The binder covers a surface of the DUF1508 domain-containing protein from Actinomycetes made up of strand residues, one face of a helix and the loop that ends the target chain. The binder is a nanobody of 122 residues. All structures are computed, and every effect on binding is a judgement drawn from a modelled interface rather than a measurement.

Target sequence: MAGTQRFDVDGETFDVTQHVTAPGRYQFAWVSGRNRGYGFTSNTSDDRAMTQEQIVSQIRSFLAQVDPDTGYLAD

Starting binder: QLQLVESGGGLVQPGGSLRLSCAASGFPFNDKIMAWVRQPHGKGLEYIATIAKDGNFTWYSDSVKGRFTISRDNAKNTLYLQMNSLKPEDTAMYYCAKTESSSPDLGTIDYKGQGTQVTVSS

Co-folded model of the target and the binder:
């Protein structure tokens, strides 16, 4: 069942929404981020739902790749 | 030496699907953020999707979110765009782009290919 759940991870706030017809697909809206409307989509490789622990892990991995000067992913 | 070659465009009816491919060479593909951008006739470029170097994090513009899926195969140096539920407003030249950042700022594009035309019309 799709719905939006709020996560607070390492001082950042995300609203996480599971796709209604693709259970392994999640939209992560970065509420506390400096760039309005920015976030990311992440998918499980087997289209199975993420656990809560997996969701937190995805958020941490994303934040680790963000350029703090811009607030976007960078190389 | 650096090349991005898009393919898979064509004419499709509304509601249809297309899968675009982009063959990359001449740079370390698996170290780069990649993007799809499009240009409708007579309009400016529009960022539509970006993907992190390992494929784990994607971003979509609101205009395509839920309908398009960006993916990459780092072993084959190939970027993909699966386009479902196509609408006439998706008609555009589609470009594969190498970028420094997931920012939707056109100034972050290092290089883009020649493009592949997608036309959605009955």
């Amino acid at each position: 069942m799709a719905g939006t759940q709020r996560f607070d991870v390492d001082g950042e706030t995300f609203d996480v929404t599971q796709h209604v017809t693709a259970p392994g697909r999640y939209q992560f809206a970065w509420v506390s981020g400096r760039n309005r409307g920015y976030g990311f989509t992440s998918n499980t490789s087997d289209d199975r739902a993420m656990t809560q622990e997996q969701i937190v892990s995805q958020i941490r991995s994303f934040l680790a790749q963000v350029d703090p000067d811009t607030g976007y992913l960078a190389d | 030496q650096l090349q991005l070659v898009e393919s898979g465009g064509g004419l499709v009816q509304p509601g249809g699907s297309l899968r675009l491919s982009c063959a990359a060479s001449g740079f370390p593909f698996n170290d780069k953020i990649m993007a799809w951008v499009r240009q409708p006739h007579g309009k400016g470029l529009e960022y539509i999707a970006t993907i992190a170097k390992d494929g784990n994090f994607t971003w979509y513009s609101d205009s395509v979110k839920g309908r398009f899926t960006i993916s990459r195969d780092n072993a084959k140096n190939t970027l993909y765009l699966q386009m479902n539920s196509l609408k006439p407003e998706d008609t555009a030249m589609y470009y594969c782009a190498k970028t420094e950042s997931s920012s939707p700022d056109l100034g972050t594009i290092d290089y883009k290919g020649q493009g592949t035309q997608v036309t959605v019309s009955s």

In the starting model, binder Asn56 and Thr58 hydrogen-bond to the target strand at Ser42 and Thr41, respectively. Binder Phe57 lies against strand and helix, and Trp59 against target Tyr38. Binder Ile33 and residues 100 to 104 engage the target's terminal loop, Tyr72 to Asp75. Each candidate is made from, and compared with, the best design so far, called the parent.

The mutation p.Thr58Tyr is a probable large impairment of binding. In the parent, binder Thr58 pairs its backbone with that of target Thr41 and also hydrogen-bonds to that backbone through its hydroxyl. The candidate cannot be placed reliably on the target, perhaps because an aromatic ring does not fit beside the closely paired backbones.

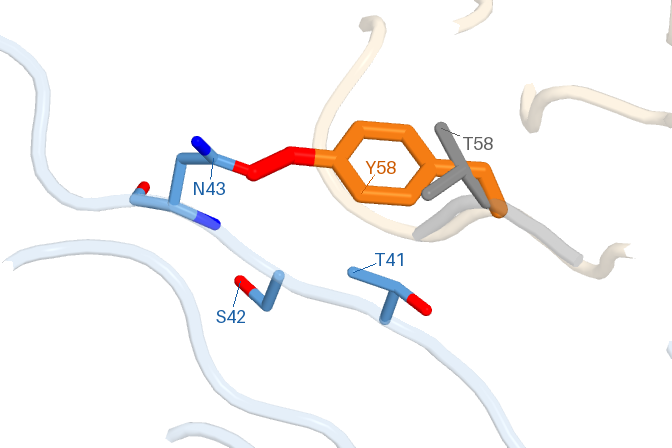
Close-up of p.Thr58Tyr, with the old side chain in gray, the new one in orange and target Thr41, Ser42 and Asn43 in blue. Each close-up shows one of several predicted models, with close polar atoms joined by dashes; the text counts only contacts that most of the models share.

Given p.Lys32Gln + p.Ala52Val, the candidate is expected to fall far short of the parent in binding. Binder Lys32 originally grazes target Asp75, and Ala52 grazes target Gln65 and Leu73. The candidate's binding geometry is uncertain, and this comparison cannot assign the loss to either mutation.

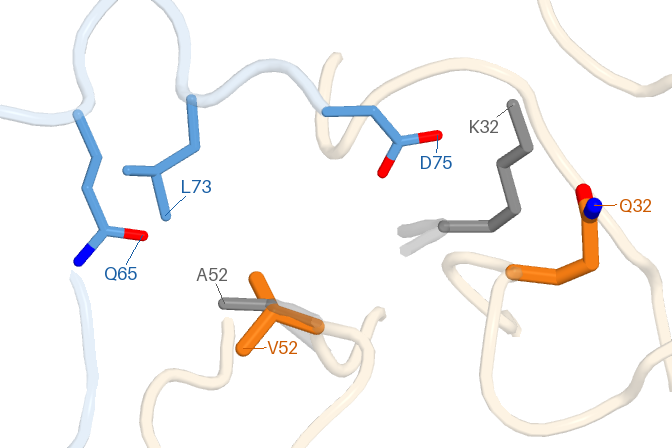
Close-up of p.Lys32Gln + p.Ala52Val with target Gln65, Leu73 and Asp75.

One would expect the p.Ala52Ser candidate to bind the target more tightly than the parent. Serine keeps alanine's marginal contact with target Gln65 and Leu73, while binder Ile33 stops packing against target Asp75. A small hydroxyl may suit this partly polar site, but the contacts do not explain the gain. This candidate becomes the parent.

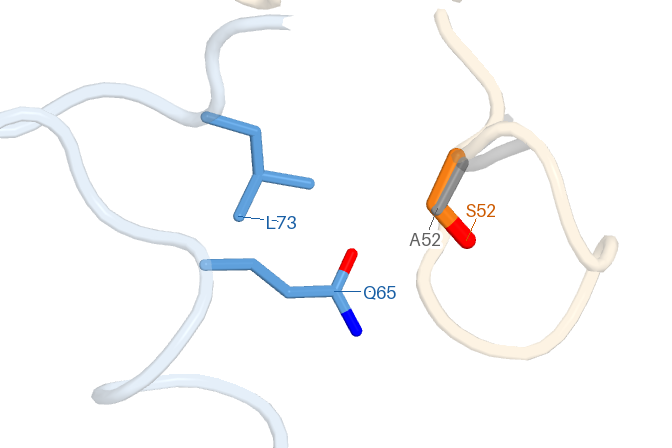
Close-up of p.Ala52Ser with target Gln65 and Leu73.

The pair p.Ser102Ile + p.Pro104Ala is predicted to render the binder far less potent at binding. In the parent, Ser102 hydrogen-bonds to target Tyr38 and the Leu73 backbone and packs against Leu73, while Pro104 rests on target Tyr72. No dependable complex emerges for the candidate. Loss of the hydroxyl, the proline ring or both could be responsible.

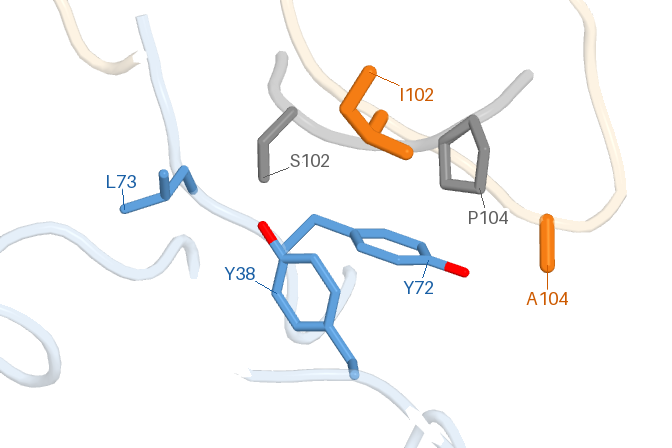
Close-up of p.Ser102Ile + p.Pro104Ala with target Tyr38, Tyr72 and Leu73.

For p.Thr58Tyr, now on the Ser52 parent, predicted affinity is sharply down. The parent's hydrogen bonds to target Thr41 again give way to an uncertain placement, suggesting that serine at binder position 52 does nothing to accommodate the ring.

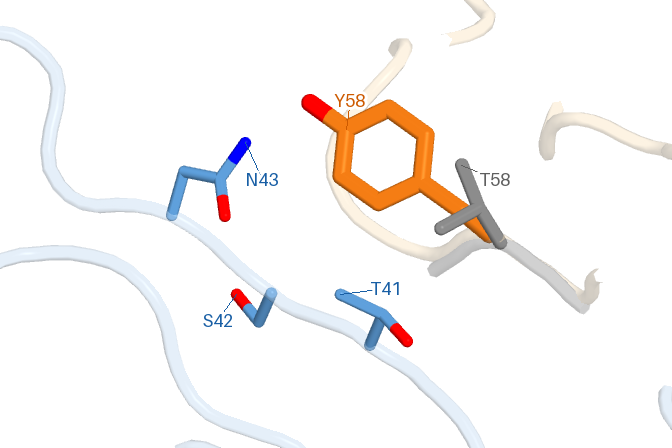
Close-up of p.Thr58Tyr with target Thr41, Ser42 and Asn43.

With p.Phe57Ile, a severe impairment of binding is predicted. Binder Phe57 packs against target Phe40 on the strand and Ser61, Phe62 and Gln65 on the helix, whereas the isoleucine candidate finds no well-defined position. A shorter, branched side chain probably cannot replace a flat ring among these aromatic neighbours.

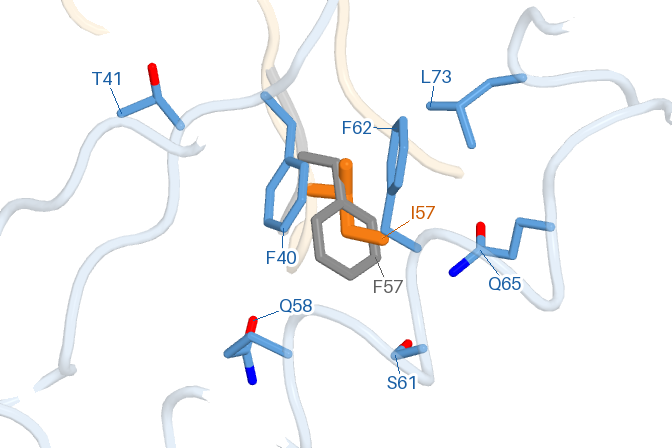
Close-up of p.Phe57Ile with target residues including Phe40, Ser61, Phe62 and Gln65.

Given p.Ser52Val, binding is expected to fall far below that of the parent. Serine lightly contacts target Gln65 and Leu73, and with valine the complex is no longer modelled with confidence. Since alanine and serine both fit, the site seems too tight for a branched residue, which could also account for the earlier paired result with Val52.

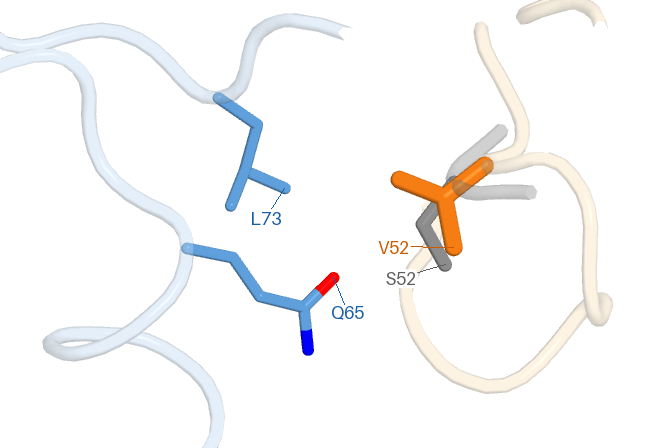
Close-up of p.Ser52Val with target Gln65 and Leu73.

One would expect the p.Ser101Gly candidate to bind much more weakly than the parent. Binder Ser101 hydrogen-bonds to the backbone of target Leu73, but glycine only brushes Leu73, Ala74 and Asp75. The backbone bond between binder Glu100 and target Asp75 also disappears, so removing the hydroxyl and adding flexibility may loosen this part of the binder loop.

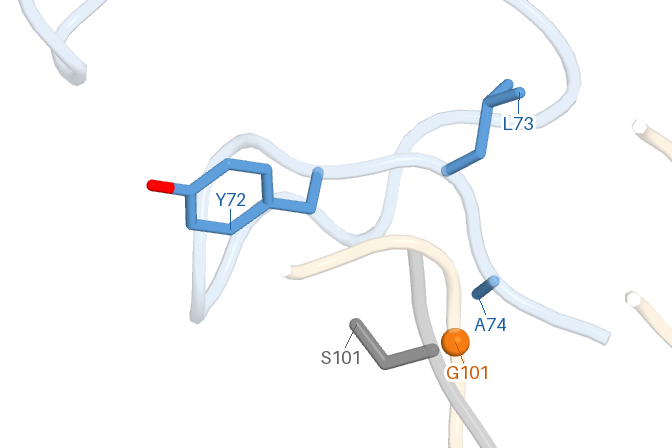
Close-up of p.Ser101Gly with target Tyr72, Leu73 and Ala74.

The mutation p.Phe57Trp renders the binder far less potent in predicted binding. The phenyl ring's fit against target Phe40 and the helix is replaced by an unreliable arrangement. Together with the isoleucine result, this suggests that the site selects for size and shape, and that aromatic or hydrophobic character alone is insufficient.

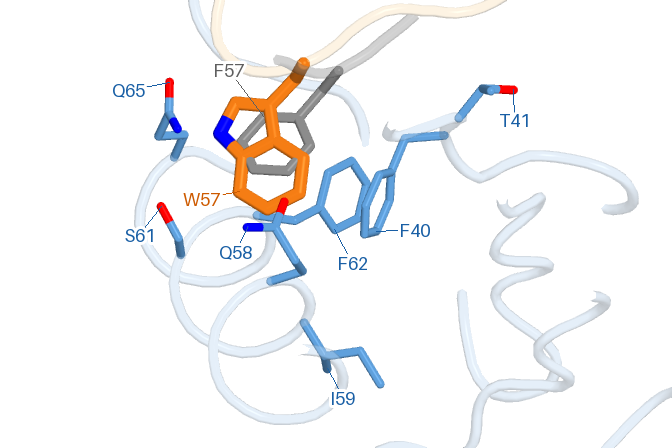
Close-up of p.Phe57Trp with target residues including Phe40, Ser61, Phe62 and Gln65.

For p.Ile33Leu + p.Glu100Arg, predicted affinity is up. Binder Leu33 retains isoleucine's packing against target Leu73 and Ala74 and its backbone hydrogen bond to Asp75. Binder Arg100 likewise keeps the backbone pairing with Asp75. A positive charge may suit the acidic end of the target better than a negative one, although no salt bridge is modelled and neither mutation is tested alone. Both are carried forward.

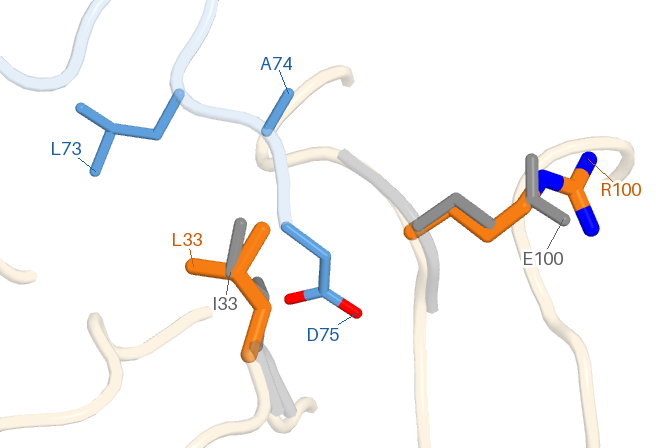
Close-up of p.Ile33Leu + p.Glu100Arg with target Leu73, Ala74 and Asp75.

The mutation p.Ser103Trp is a probable major impairment of modelled binding. Tryptophan lies against target Tyr72 as serine does, but neighbouring binder Ser102 loses its packing against target Leu73. The bulky ring may displace the binder loop from its close fit.

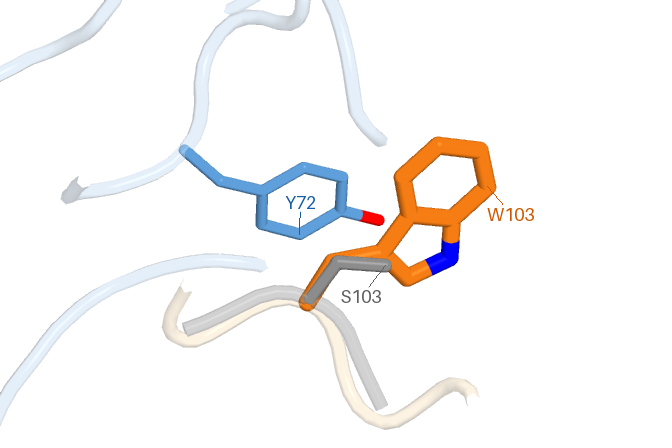
Close-up of p.Ser103Trp with target Tyr72.

Given p.Leu33His + p.Ser102Met, the candidate is expected to trail the parent in binding by a wide margin. The parent uses Leu33 against target Leu73 and Ala74, and Ser102 to hydrogen-bond with target Tyr38 and Leu73. The candidate has no trustworthy placement. A polar ring at a nonpolar contact and a missing hydroxyl are both plausible causes.

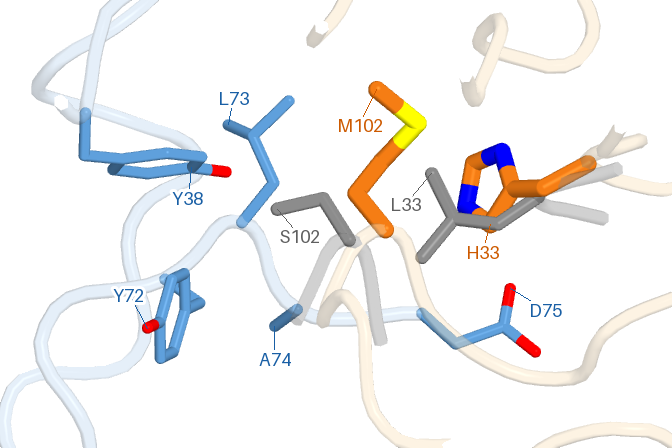
Close-up of p.Leu33His + p.Ser102Met with target Tyr38 and Tyr72 to Asp75.

One would expect the p.Ser102Leu candidate to bind far more weakly than the parent. Serine's hydrogen bonds to target Tyr38 and Leu73 vanish along with its packing, and leucine merely skims Tyr38, Tyr72 and Leu73. This single mutation points to a need for a small polar residue, consistent with the paired candidates carrying isoleucine or methionine here.

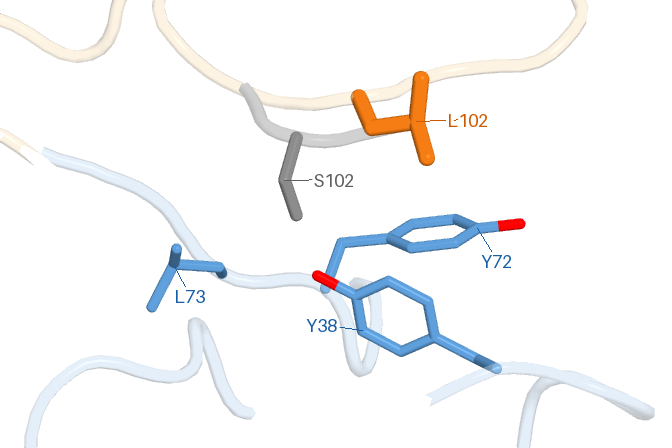
Close-up of p.Ser102Leu with target Tyr38, Tyr72 and Leu73.

The mutation p.Thr58Ser is predicted to render the binder more potent at binding. Serine preserves threonine's backbone and side-chain hydrogen bonds to target Thr41, so the contacts leave the gain unexplained. Dropping the methyl group may ease the approach to the strand, in keeping with the poor results for tyrosine. Ser58 is carried forward.

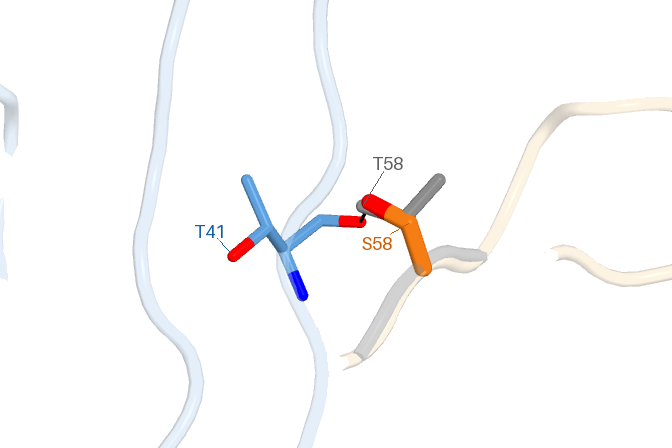
Close-up of p.Thr58Ser with target Thr41.

For p.Leu33Trp + p.Ser101Pro, predicted affinity drops steeply. In the parent, Leu33 packs against target Leu73 and Ala74, and Ser101 bonds to the Leu73 backbone. The candidate's orientation on the target is unresolved. Tryptophan may crowd the terminal loop, while proline removes a hydroxyl and constrains the backbone, but their effects cannot be separated.

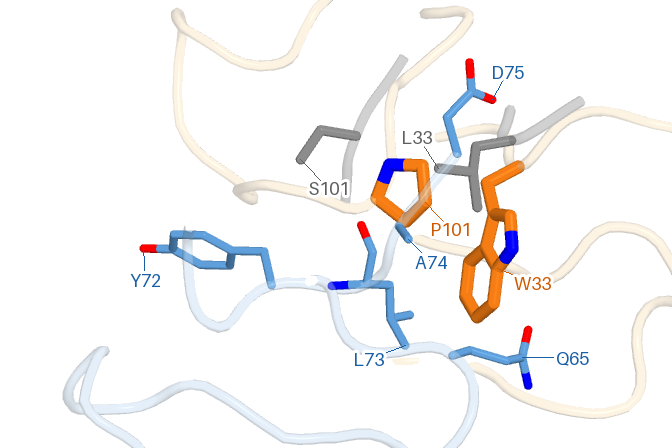
Close-up of p.Leu33Trp + p.Ser101Pro with target Gln65 and Tyr72 to Asp75.

With p.Ser52Ala + p.Asn56Gly, an impairment of binding is predicted. Binder Ala52 still grazes target Gln65 and Leu73, Gly56 keeps the backbone hydrogen bond to target Ser42, and Leu33 gains packing against target Asp75. These contacts do not account for the decline. Reversal of the earlier gain at position 52 may contribute, as may glycine's flexibility.

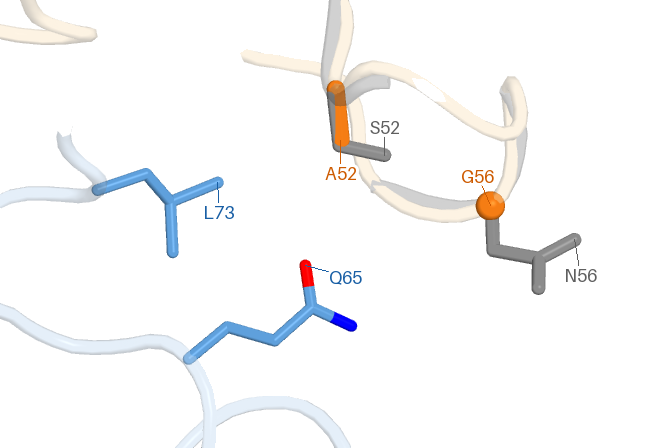
Close-up of p.Ser52Ala + p.Asn56Gly with target Gln65 and Leu73.

Given p.Leu33Asn, the candidate is expected to fall far short of the parent in binding. Asparagine retains the backbone hydrogen bond to target Asp75 but loses the packing against Leu73 and Ala74. Because the two side chains are similar in shape, the loss probably reflects a need for nonpolar surface here.

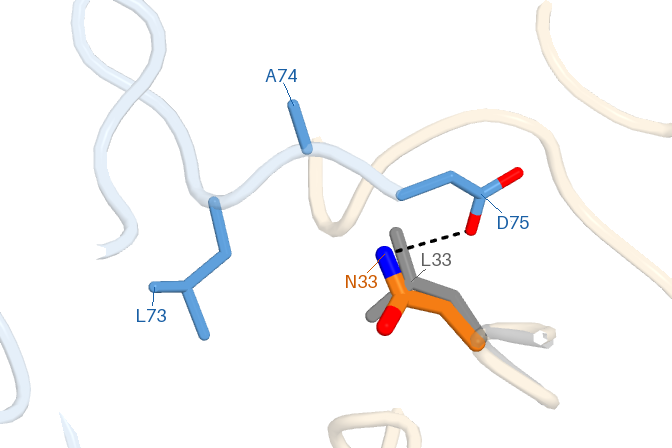
Close-up of p.Leu33Asn with target Leu73, Ala74 and Asp75.

The best design overall carries p.Ile33Leu + p.Ala52Ser + p.Thr58Ser + p.Glu100Arg. Its interface is modelled with confidence, and its predicted binding is far better than that of the starting binder.

Final binder: QLQLVESGGGLVQPGGSLRLSCAASGFPFNDKLMAWVRQPHGKGLEYIATISKDGNFSWYSDSVKGRFTISRDNAKNTLYLQMNSLKPEDTAMYYCAKTRSSSPDLGTIDYKGQGTQVTVSS

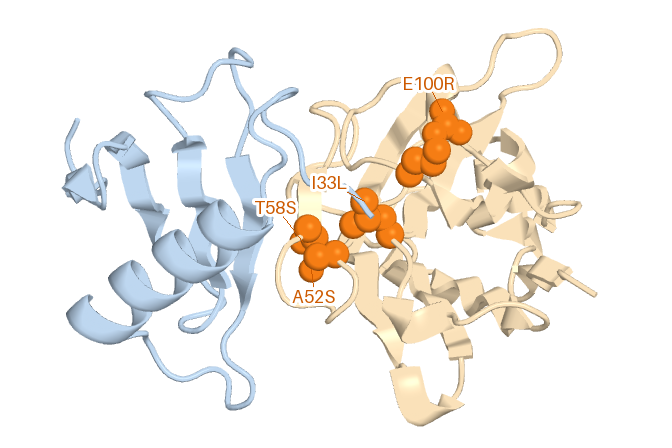
The whole final complex, with the target in pale blue, the binder in pale orange and side chains that differ from the start as orange spheres.

The final model also places binder Lys53 against target Asp75, Phe57 against target Gln58 and Tyr60 against target Thr41, with binder Thr69 hydrogen-bonded to target Arg25. Binder Asp110 lies near target Asp75, a possible repulsion that no candidate tests.

For this target, the predictions favor a binder that pairs its backbone with both the strand and the terminal loop. Along the strand and helix, they favor phenylalanine at binder position 57 and serine at 52 and 58. At the terminal loop, they favor an aliphatic residue at binder position 33, hydrogen-bonding serines at 101 and 102, and serine over tryptophan at 103. Arginine at 100 is supported only together with Leu33. The changes to avoid, on these predictions, are added bulk at 52, 58 or 103, a differently sized hydrophobe at 57, a polar residue at 33, and loss of the hydroxyl at 101 or 102.